# Minibinder edits against the ubiquitin-like domain of mouse ubiquitin-associated domain-containing protein 1

The target is the ubiquitin-like domain of ubiquitin-associated domain-containing protein 1 from Mus musculus.

Target sequence: LRLHICAADGAEWLEEATEDTSVEKLKESCLKHGAHGSLEDPKNVTHHKLIHAASERVLSDSKTILEENIQDQDVLLLIKKRVPS

Starting minibinder sequence: SLLRRIDRTIRALEAGDLRRAENLAENILERVLGRSVRDFRRNLRRYRHVKNRLVRFLLYFMRAVIALIRERDSDDAIDTLRSIARVVRREQQ

A model of the two together, with the target as the first chain:
């Protein structure tokens, strides 16, 4: 599958995944995207959420792409919890 | 006016009024679309064709806010709305 990722800073890119890929692993891949300037610790996936845009659902980290019923070319939205500065 | 509507949505979330916050967020989305949110949901994949980057960003991230409100994640919804407002202010310059 190719999934369209949109981050809150306006960045857009594609991530490849299989139906067996966990949401947690997909989040790790998204956080490693080098142009995503809000991420200094890619291992901290629990501070980010992925949202399935079509269904307006926050995705569960423990579920797979198949279990979340995510389809090829779907749009996923990456948001983060803000640490106060 | 968009910034004012975002601020109203934040205020509702701070007050714990999740139903009002969801309604306000849906109204923002409808104004950006120029049509009903229900029609919008049936055609989400076509948003990749929206060429105005700010409009596309608003369409996606107001849906993110709605999703967070439905999950009762008020703090994350507020933070996301603040991020949206920051982008809107930047683009108005």
């Amino acid at each position: 599958l190719r999934l369209h990722i949109c981050a809150a800073d306006g960045a857009e890119w594609l991530e490849e995944a299989t139906e067996d890929t966990s949401v947690e692993k997909l989040k790790e891949s998204c956080l490693k995207h080098g142009a995503h300037g809000s991420l200094e610790d890619p291992k901290n996936v629990t501070h980010h959420k992925l949202i399935h845009a079509a269904s307006e659902r926050v995705l569960s980290d423990s579920k797979t792409i198949l279990e979340e019923n995510i389809q090829d070319q779907d749009v996923l939205l990456l948001i983060k919890k803000r640490v106060p500065s | 006016s968009l910034l004012r509507r975002i601020d109203r949505t934040i205020r509702a979330l701070e007050a714990g009024d999740l139903r009002r916050a969801e309604n306000l967020a849906e109204n923002i989305l409808e104004r950006v679309l120029g049509r009903s949110v229900r029609d919008f949901r049936r055609n989400l994949r076509r948003y990749r064709h929206v060429k105005n980057r700010l409009v596309r960003f608003l369409l996606y991230f107001m849906r993110a806010v709605i999703a967070l409100i439905r999950e009762r994640d008020s703090d994350d919804a507020i933070d996301t709305l603040r991020s949206i407002a920051r982008v809107v202010r930047r683009e108005q310059q």

All structures and changes in binding described here come from computation, not from experiment.

## Contacts around the target's strands

What does F61W, a larger ring on the binder's helix 4, do to the starting design?

It makes no clear difference in silico, so the starting design remains the running best. Tryptophan covers the same target residues as phenylalanine: C6, A7, A8, L77 and I79. The extra bulk finds no new partner, and some other contacts disappear, including that of binder F57 with target A8.

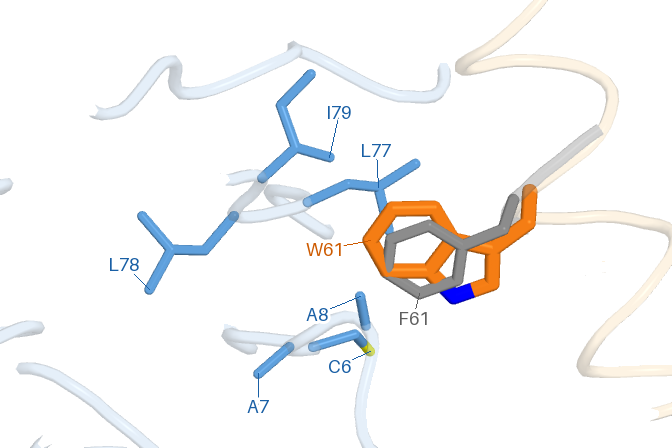
F61W beside target C6, A7, A8, L77 and I79, with the old side chain in gray, the new one in orange and target residues in blue. The close-ups each come from a single predicted structure, whose polar contacts are dashed; the text counts only contacts that most of the models share.

How does A64M/D79H, spanning helices 4 and 5, fare?

It performs about as well as the running best in silico and is set aside. Both original side chains only graze the target, whereas M64 rests against target I51 and L77, and H79 hydrogen-bonds to the backbone of target K80. However, binder A67 and L68 both lose target I51, and L68 also loses I79, so gains and losses may cancel.

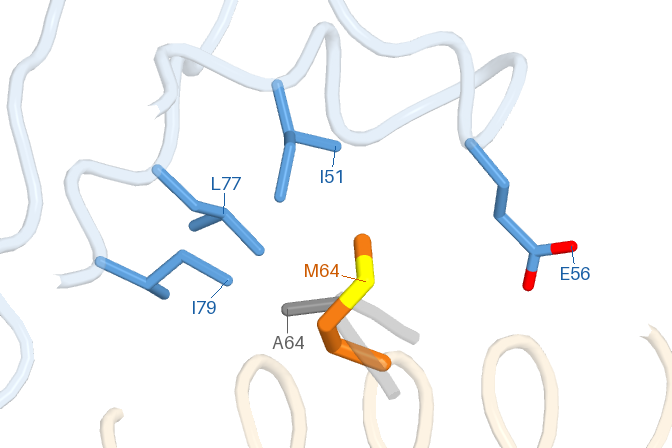
A64M near target I51, L77 and I79.

What happens with R45H on helix 3?

The predicted stability of the complex is about the same, and the edit is not kept. Arginine forms a salt bridge with target D74, while histidine has no lasting contact, which suggests that this bridge contributes little.

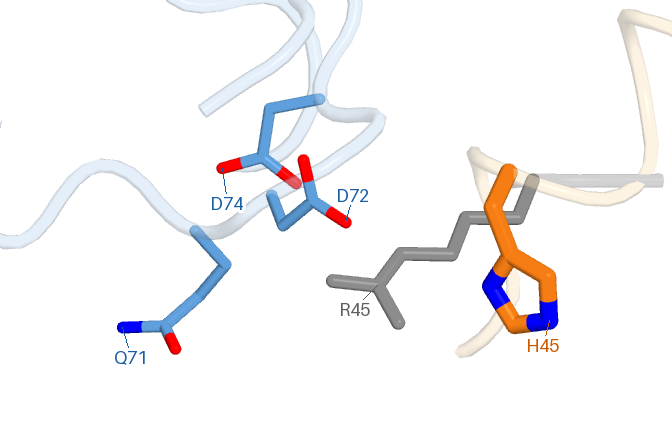
R45H with target Q71, D72 and D74.

Does R70H/R86T change the picture?

No, it is level with the running best in silico, and neither edit is retained. On helix 4, H70 gives up the arginine's salt bridge with target E56. On helix 5, position 86 has no consistent partner before or after. Binder R41 and R63 still pair with target E56, which may make R70 dispensable.

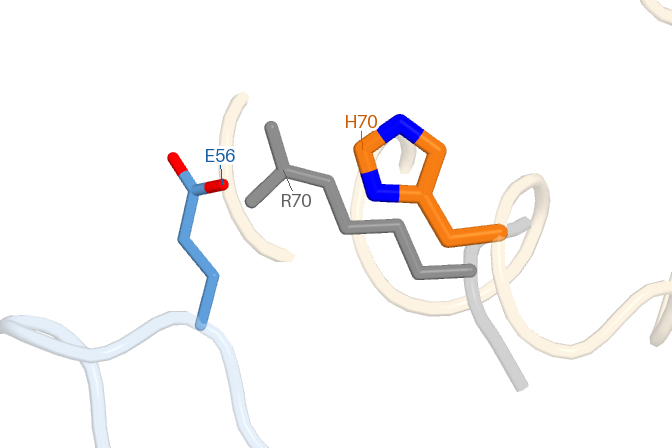
R70H and target E56.

What comes of R45D/T80F?

The pair is predicted to leave stability much as it was, and is dropped. Reversing the charge at binder position 45 removes the salt bridge to target D74. On helix 5, F80 settles against target I79, which threonine only skims. That added hydrophobic contact may be offset elsewhere, as binder F57 parts from target A8 and binder L68 from target I51.

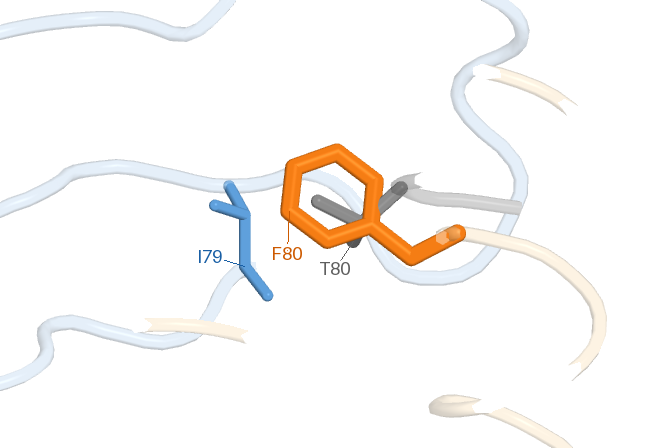
T80F next to target I79.

How does L44Y on helix 3 compare?

It roughly matches the running best in silico, so the starting design still stands. Leucine lies against target A53 and A54. Tyrosine keeps A54 and trades A53 for a hydrogen bond to target D74, apparently an even exchange of a nonpolar contact for a polar one.

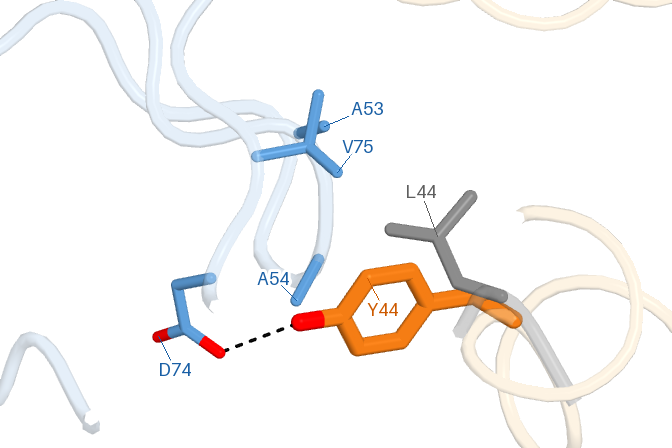
L44Y among target A53, A54, D74 and V75.

## Helices 4 and 5

What is the effect of F61L/R63W, both on helix 4?

This design outperforms the starting design by a wide margin in silico and becomes the running best. L61 keeps target C6, A7 and A8 but no longer reaches L77 or I79. W63 loses the arginine's salt bridge to target E56 and its backbone hydrogen bond to A54, retains the one to A53, and lays its ring against A53 and E56. Binder L44 also gains target V75, and binder A64 gains target L77.

A broad ring may suit this patch better than another positive charge near target E56. Since the edits come together, though, neither can be given the credit alone.

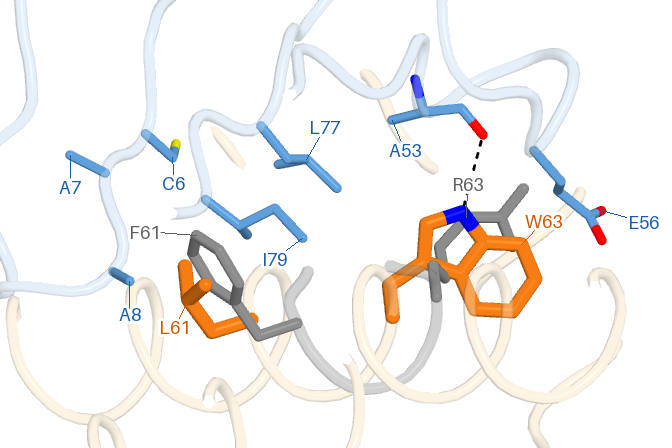
F61L/R63W with target C6, A7, A8, A53, E56, L77 and I79.

Does reversing a charge on helix 5 with R82E matter?

Predicted stability hardly moves, and the binder keeps its arginine. Neither side chain holds a stable contact with the target in this comparison, which fits the lack of effect.

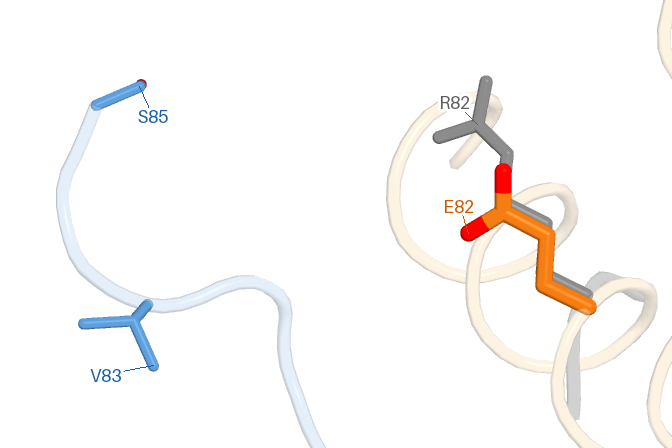
The binder edit R82E near target V83 and S85.

What does L61M do on helix 4?

It is predicted to stabilize the complex and is carried forward with W63 as the running best. Methionine preserves leucine's contacts with target C6, A7 and A8 and extends to L77. Its longer, flexible chain probably fills this hydrophobic patch better than branched leucine. Phenylalanine also reaches L77, but is never compared with methionine alongside W63.

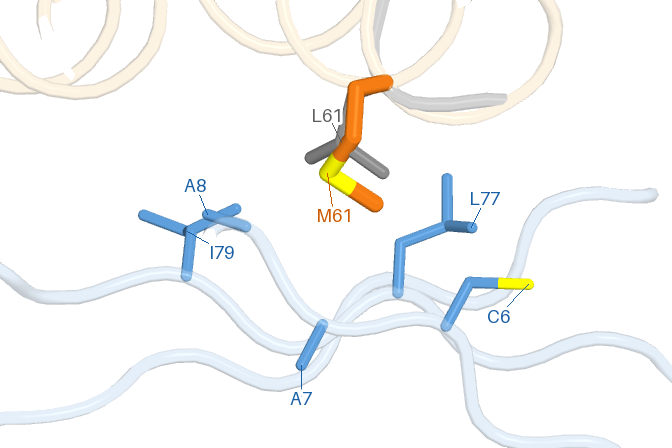
L61M facing target C6, A7, A8, L77 and I79.

What about F57Q, one turn earlier on the same helix?

The design badly underperforms the running best in silico and is discarded. Phenylalanine lies over target A8 and G10. Glutamine keeps G10 and hydrogen-bonds to the A8 backbone, but binder M61 loses target C6 and A7. Such small target residues leave a fairly flat surface, which a ring probably covers better than a flexible polar chain.

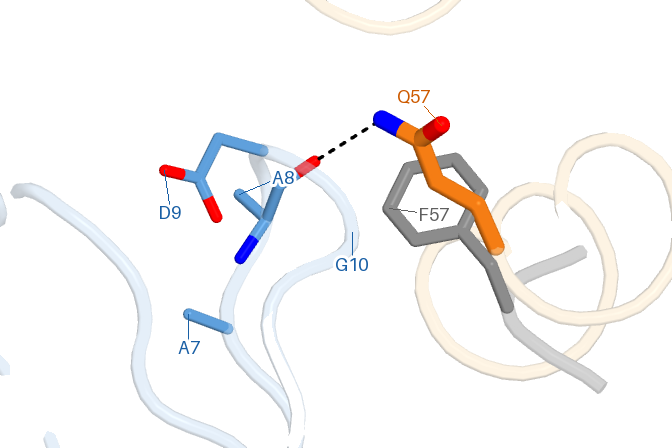
F57Q beside target A7, A8, D9 and G10.

And if that position stays hydrophobic, with F57I?

This edit is predicted to destabilize the complex, though less severely, so F57 stays. Isoleucine touches target G10 but not A8. Hydrophobicity alone seems insufficient here, perhaps because a short, branched side chain cannot span both residues.

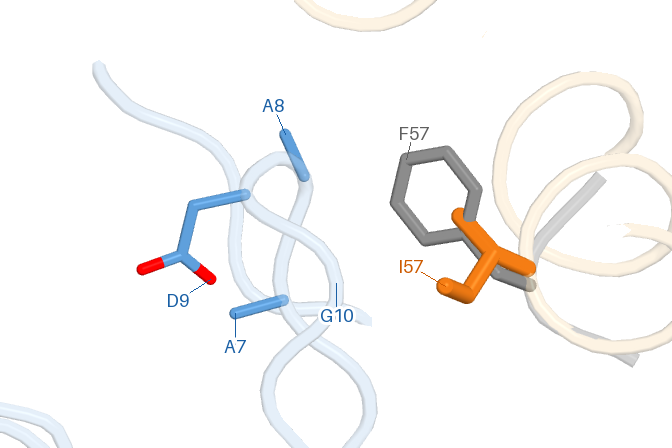
F57I beside target A7, A8, D9 and G10.

How does the complex respond to Y60I/D76A?

The pair is predicted to destabilize it greatly and is rejected. On helix 4, tyrosine spans target C6, V75 and L77, whereas isoleucine reaches only C6. On helix 5, alanine loses the aspartate's salt bridge to target K49, its contact with K81 and its hydrogen bond to the R82 backbone. Either edit could be costly, and this design cannot separate them.

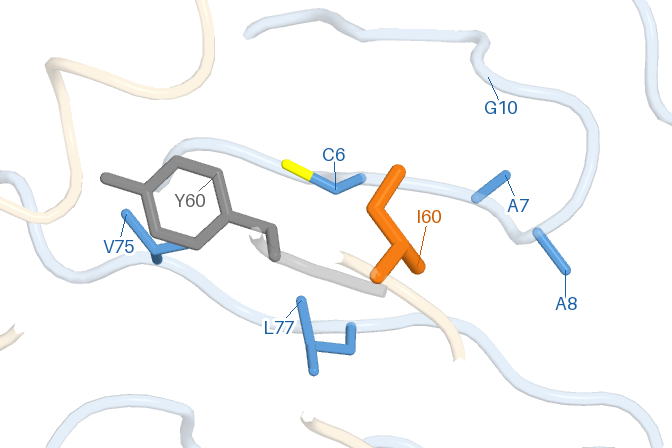
Y60I with target C6, V75 and L77.

What does Y60L do by itself?

It underperforms heavily in silico, and tyrosine is retained. Leucine still meets target C6 and L77 but misses V75. Binder R48 loses V75 too, and although binder Y47 picks it up, that evidently does not compensate. Both aliphatic replacements fall short of V75, suggesting that these target strands favor the reach of the tyrosine ring. The role of its hydroxyl remains untested.

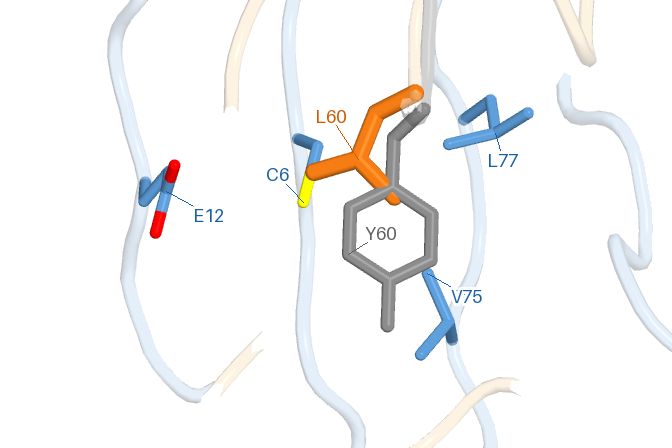
Y60L with target C6, E12, V75 and L77.

Where does R56H on helix 4 leave the design?

It underperforms the running best in silico and is not adopted. The salt bridge between arginine and target E12 becomes a hydrogen bond from histidine. Shorter and mostly uncharged at neutral pH, histidine is probably a poorer partner for this glutamate.

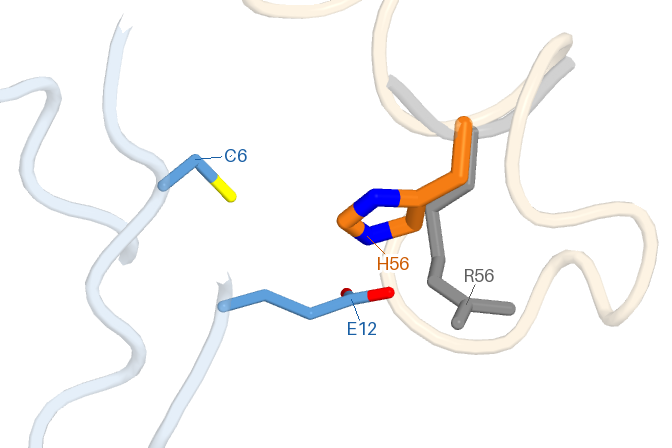
R56H near target C6 and E12.

What follows from adding a hydroxyl with F57Y?

The result is essentially a tie in silico, so phenylalanine remains. Tyrosine keeps the contacts with target A8 and G10 and adds a hydrogen bond to the A8 backbone. Taken with the glutamine and isoleucine designs, this points to the aromatic ring as the useful feature, with little extra from the hydrogen bond.

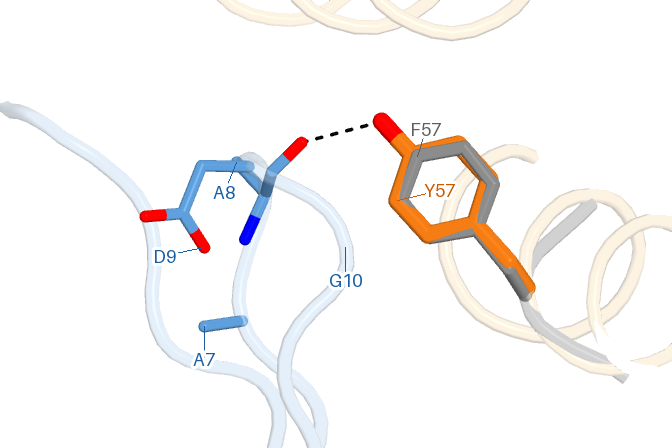
F57Y beside target A7, A8, D9 and G10.

## The charged edges of the interface

Does E71D, at the end of helix 4, make a difference?

No appreciable change in stability is predicted, and the edit is left out. Glutamate only brushes target E56 and V58, and the shorter aspartate brushes V58 alone. There seems to be little here to lose.

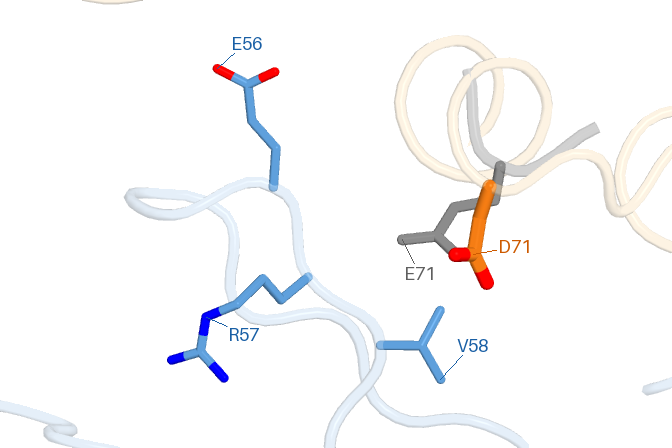
E71D near target E56, R57 and V58.

How does D76Q on helix 5 perform?

It is predicted to destabilize the complex, so D76 stays. Glutamine retains the contact with target K81 and the hydrogen bond to the R82 backbone, and adds contact with I79 and a hydrogen bond to the K80 backbone. It loses the salt bridge to target K49, however. Among these basic target residues, a negative charge at this position appears to be worth more than extra neutral contacts.

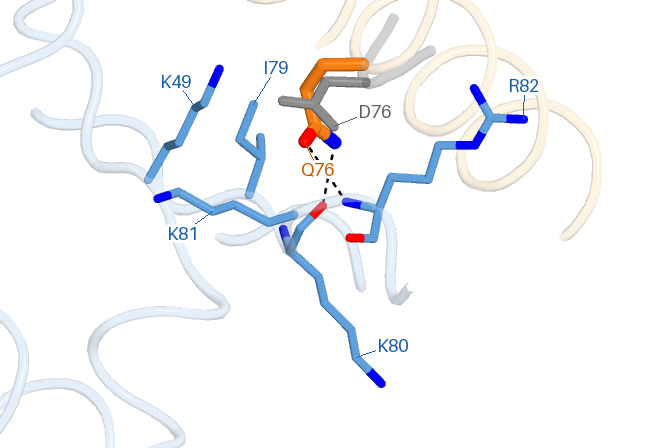
D76Q among target K49, I79, K80, K81 and R82.

What about D79N, a turn further along helix 5?

It outperforms the running best in silico and takes its place. Like aspartate, asparagine leans against target R82, and it adds a hydrogen bond to the backbone of target K80. Its amide can donate a hydrogen bond, which a charged aspartate cannot, and this may explain the gain. Histidine also bonds to that backbone in A64M/D79H without a net benefit, so the side chain's fit or the rest of the design probably matters too.

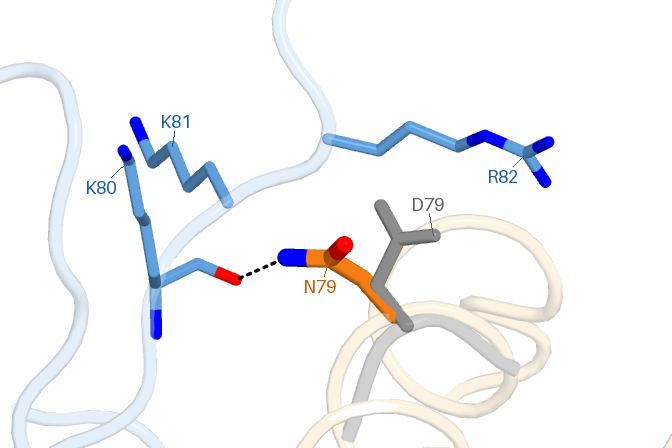
D79N with target K80, K81 and R82.

What happens when R41Y puts a ring on helix 3?

The design underperforms in silico, and the arginine is kept. R41 forms a salt bridge with target E56, whereas tyrosine finds no lasting partner. Binder L44 also shifts from target V75 to A54. The lost charge pair is a likely cause, and the contrast with R70H/R86T suggests that bridges to the same glutamate need not be equally valuable.

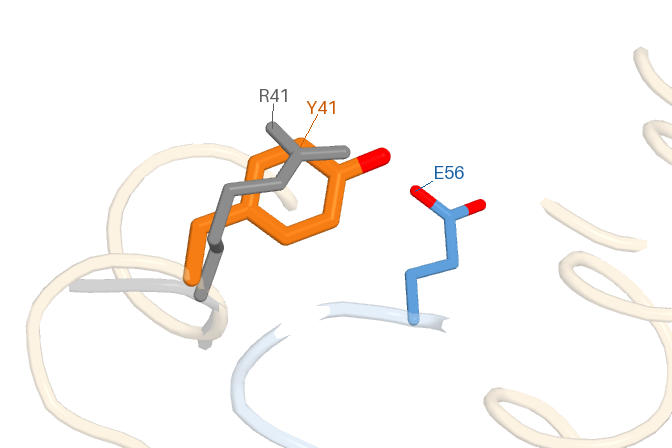
R41Y and target E56.

## The interface as a whole

The best design overall carries F61M/R63W/D79N and far outperforms the starting design in silico. Its interface is predicted with confidence.

Final minibinder sequence: SLLRRIDRTIRALEAGDLRRAENLAENILERVLGRSVRDFRRNLRRYRHVKNRLVRFLLYMMWAVIALIRERDSDDAINTLRSIARVVRREQQ

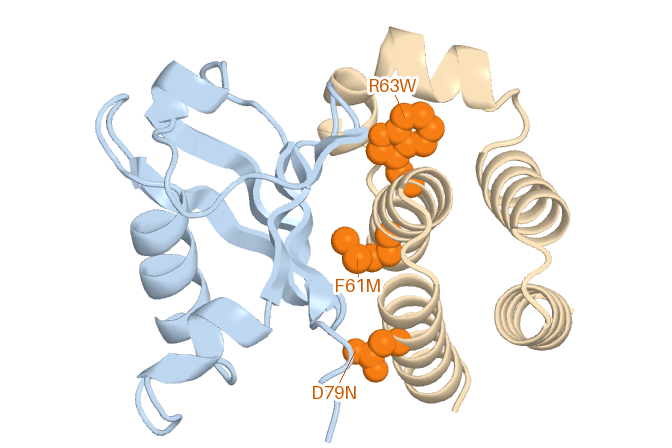
The final complex, with the target in pale blue, the binder in pale orange and the side chains that differ from the start as orange spheres.

What does this target want from a binder?

The predictions favor a hydrophobic and aromatic face on helix 4. That means phenylalanine or tyrosine at binder position 57 over target A8 and G10, and tyrosine at 60 across target C6, V75 and L77. Methionine is favored over leucine at 61, where it reaches from target C6, A7 and A8 to L77. Tryptophan at 63, against target A53 and E56, belongs to the favored combination, although its own share is unknown.

Around that center, the predictions favor particular polar pairings: binder R41 with target E56, binder R56 with target E12, binder D76 with target K49, and a neutral amide at binder position 79 for the backbone of target K80. Binder positions 44, 45, 70, 71, 82 and 86 appear tolerant of the replacements tried.

The changes to avoid, on these predictions, are replacing the rings at binder positions 57 and 60 with nonaromatic side chains and removing the charges at 41, 56 and 76, even when the replacement offers a hydrogen bond in return.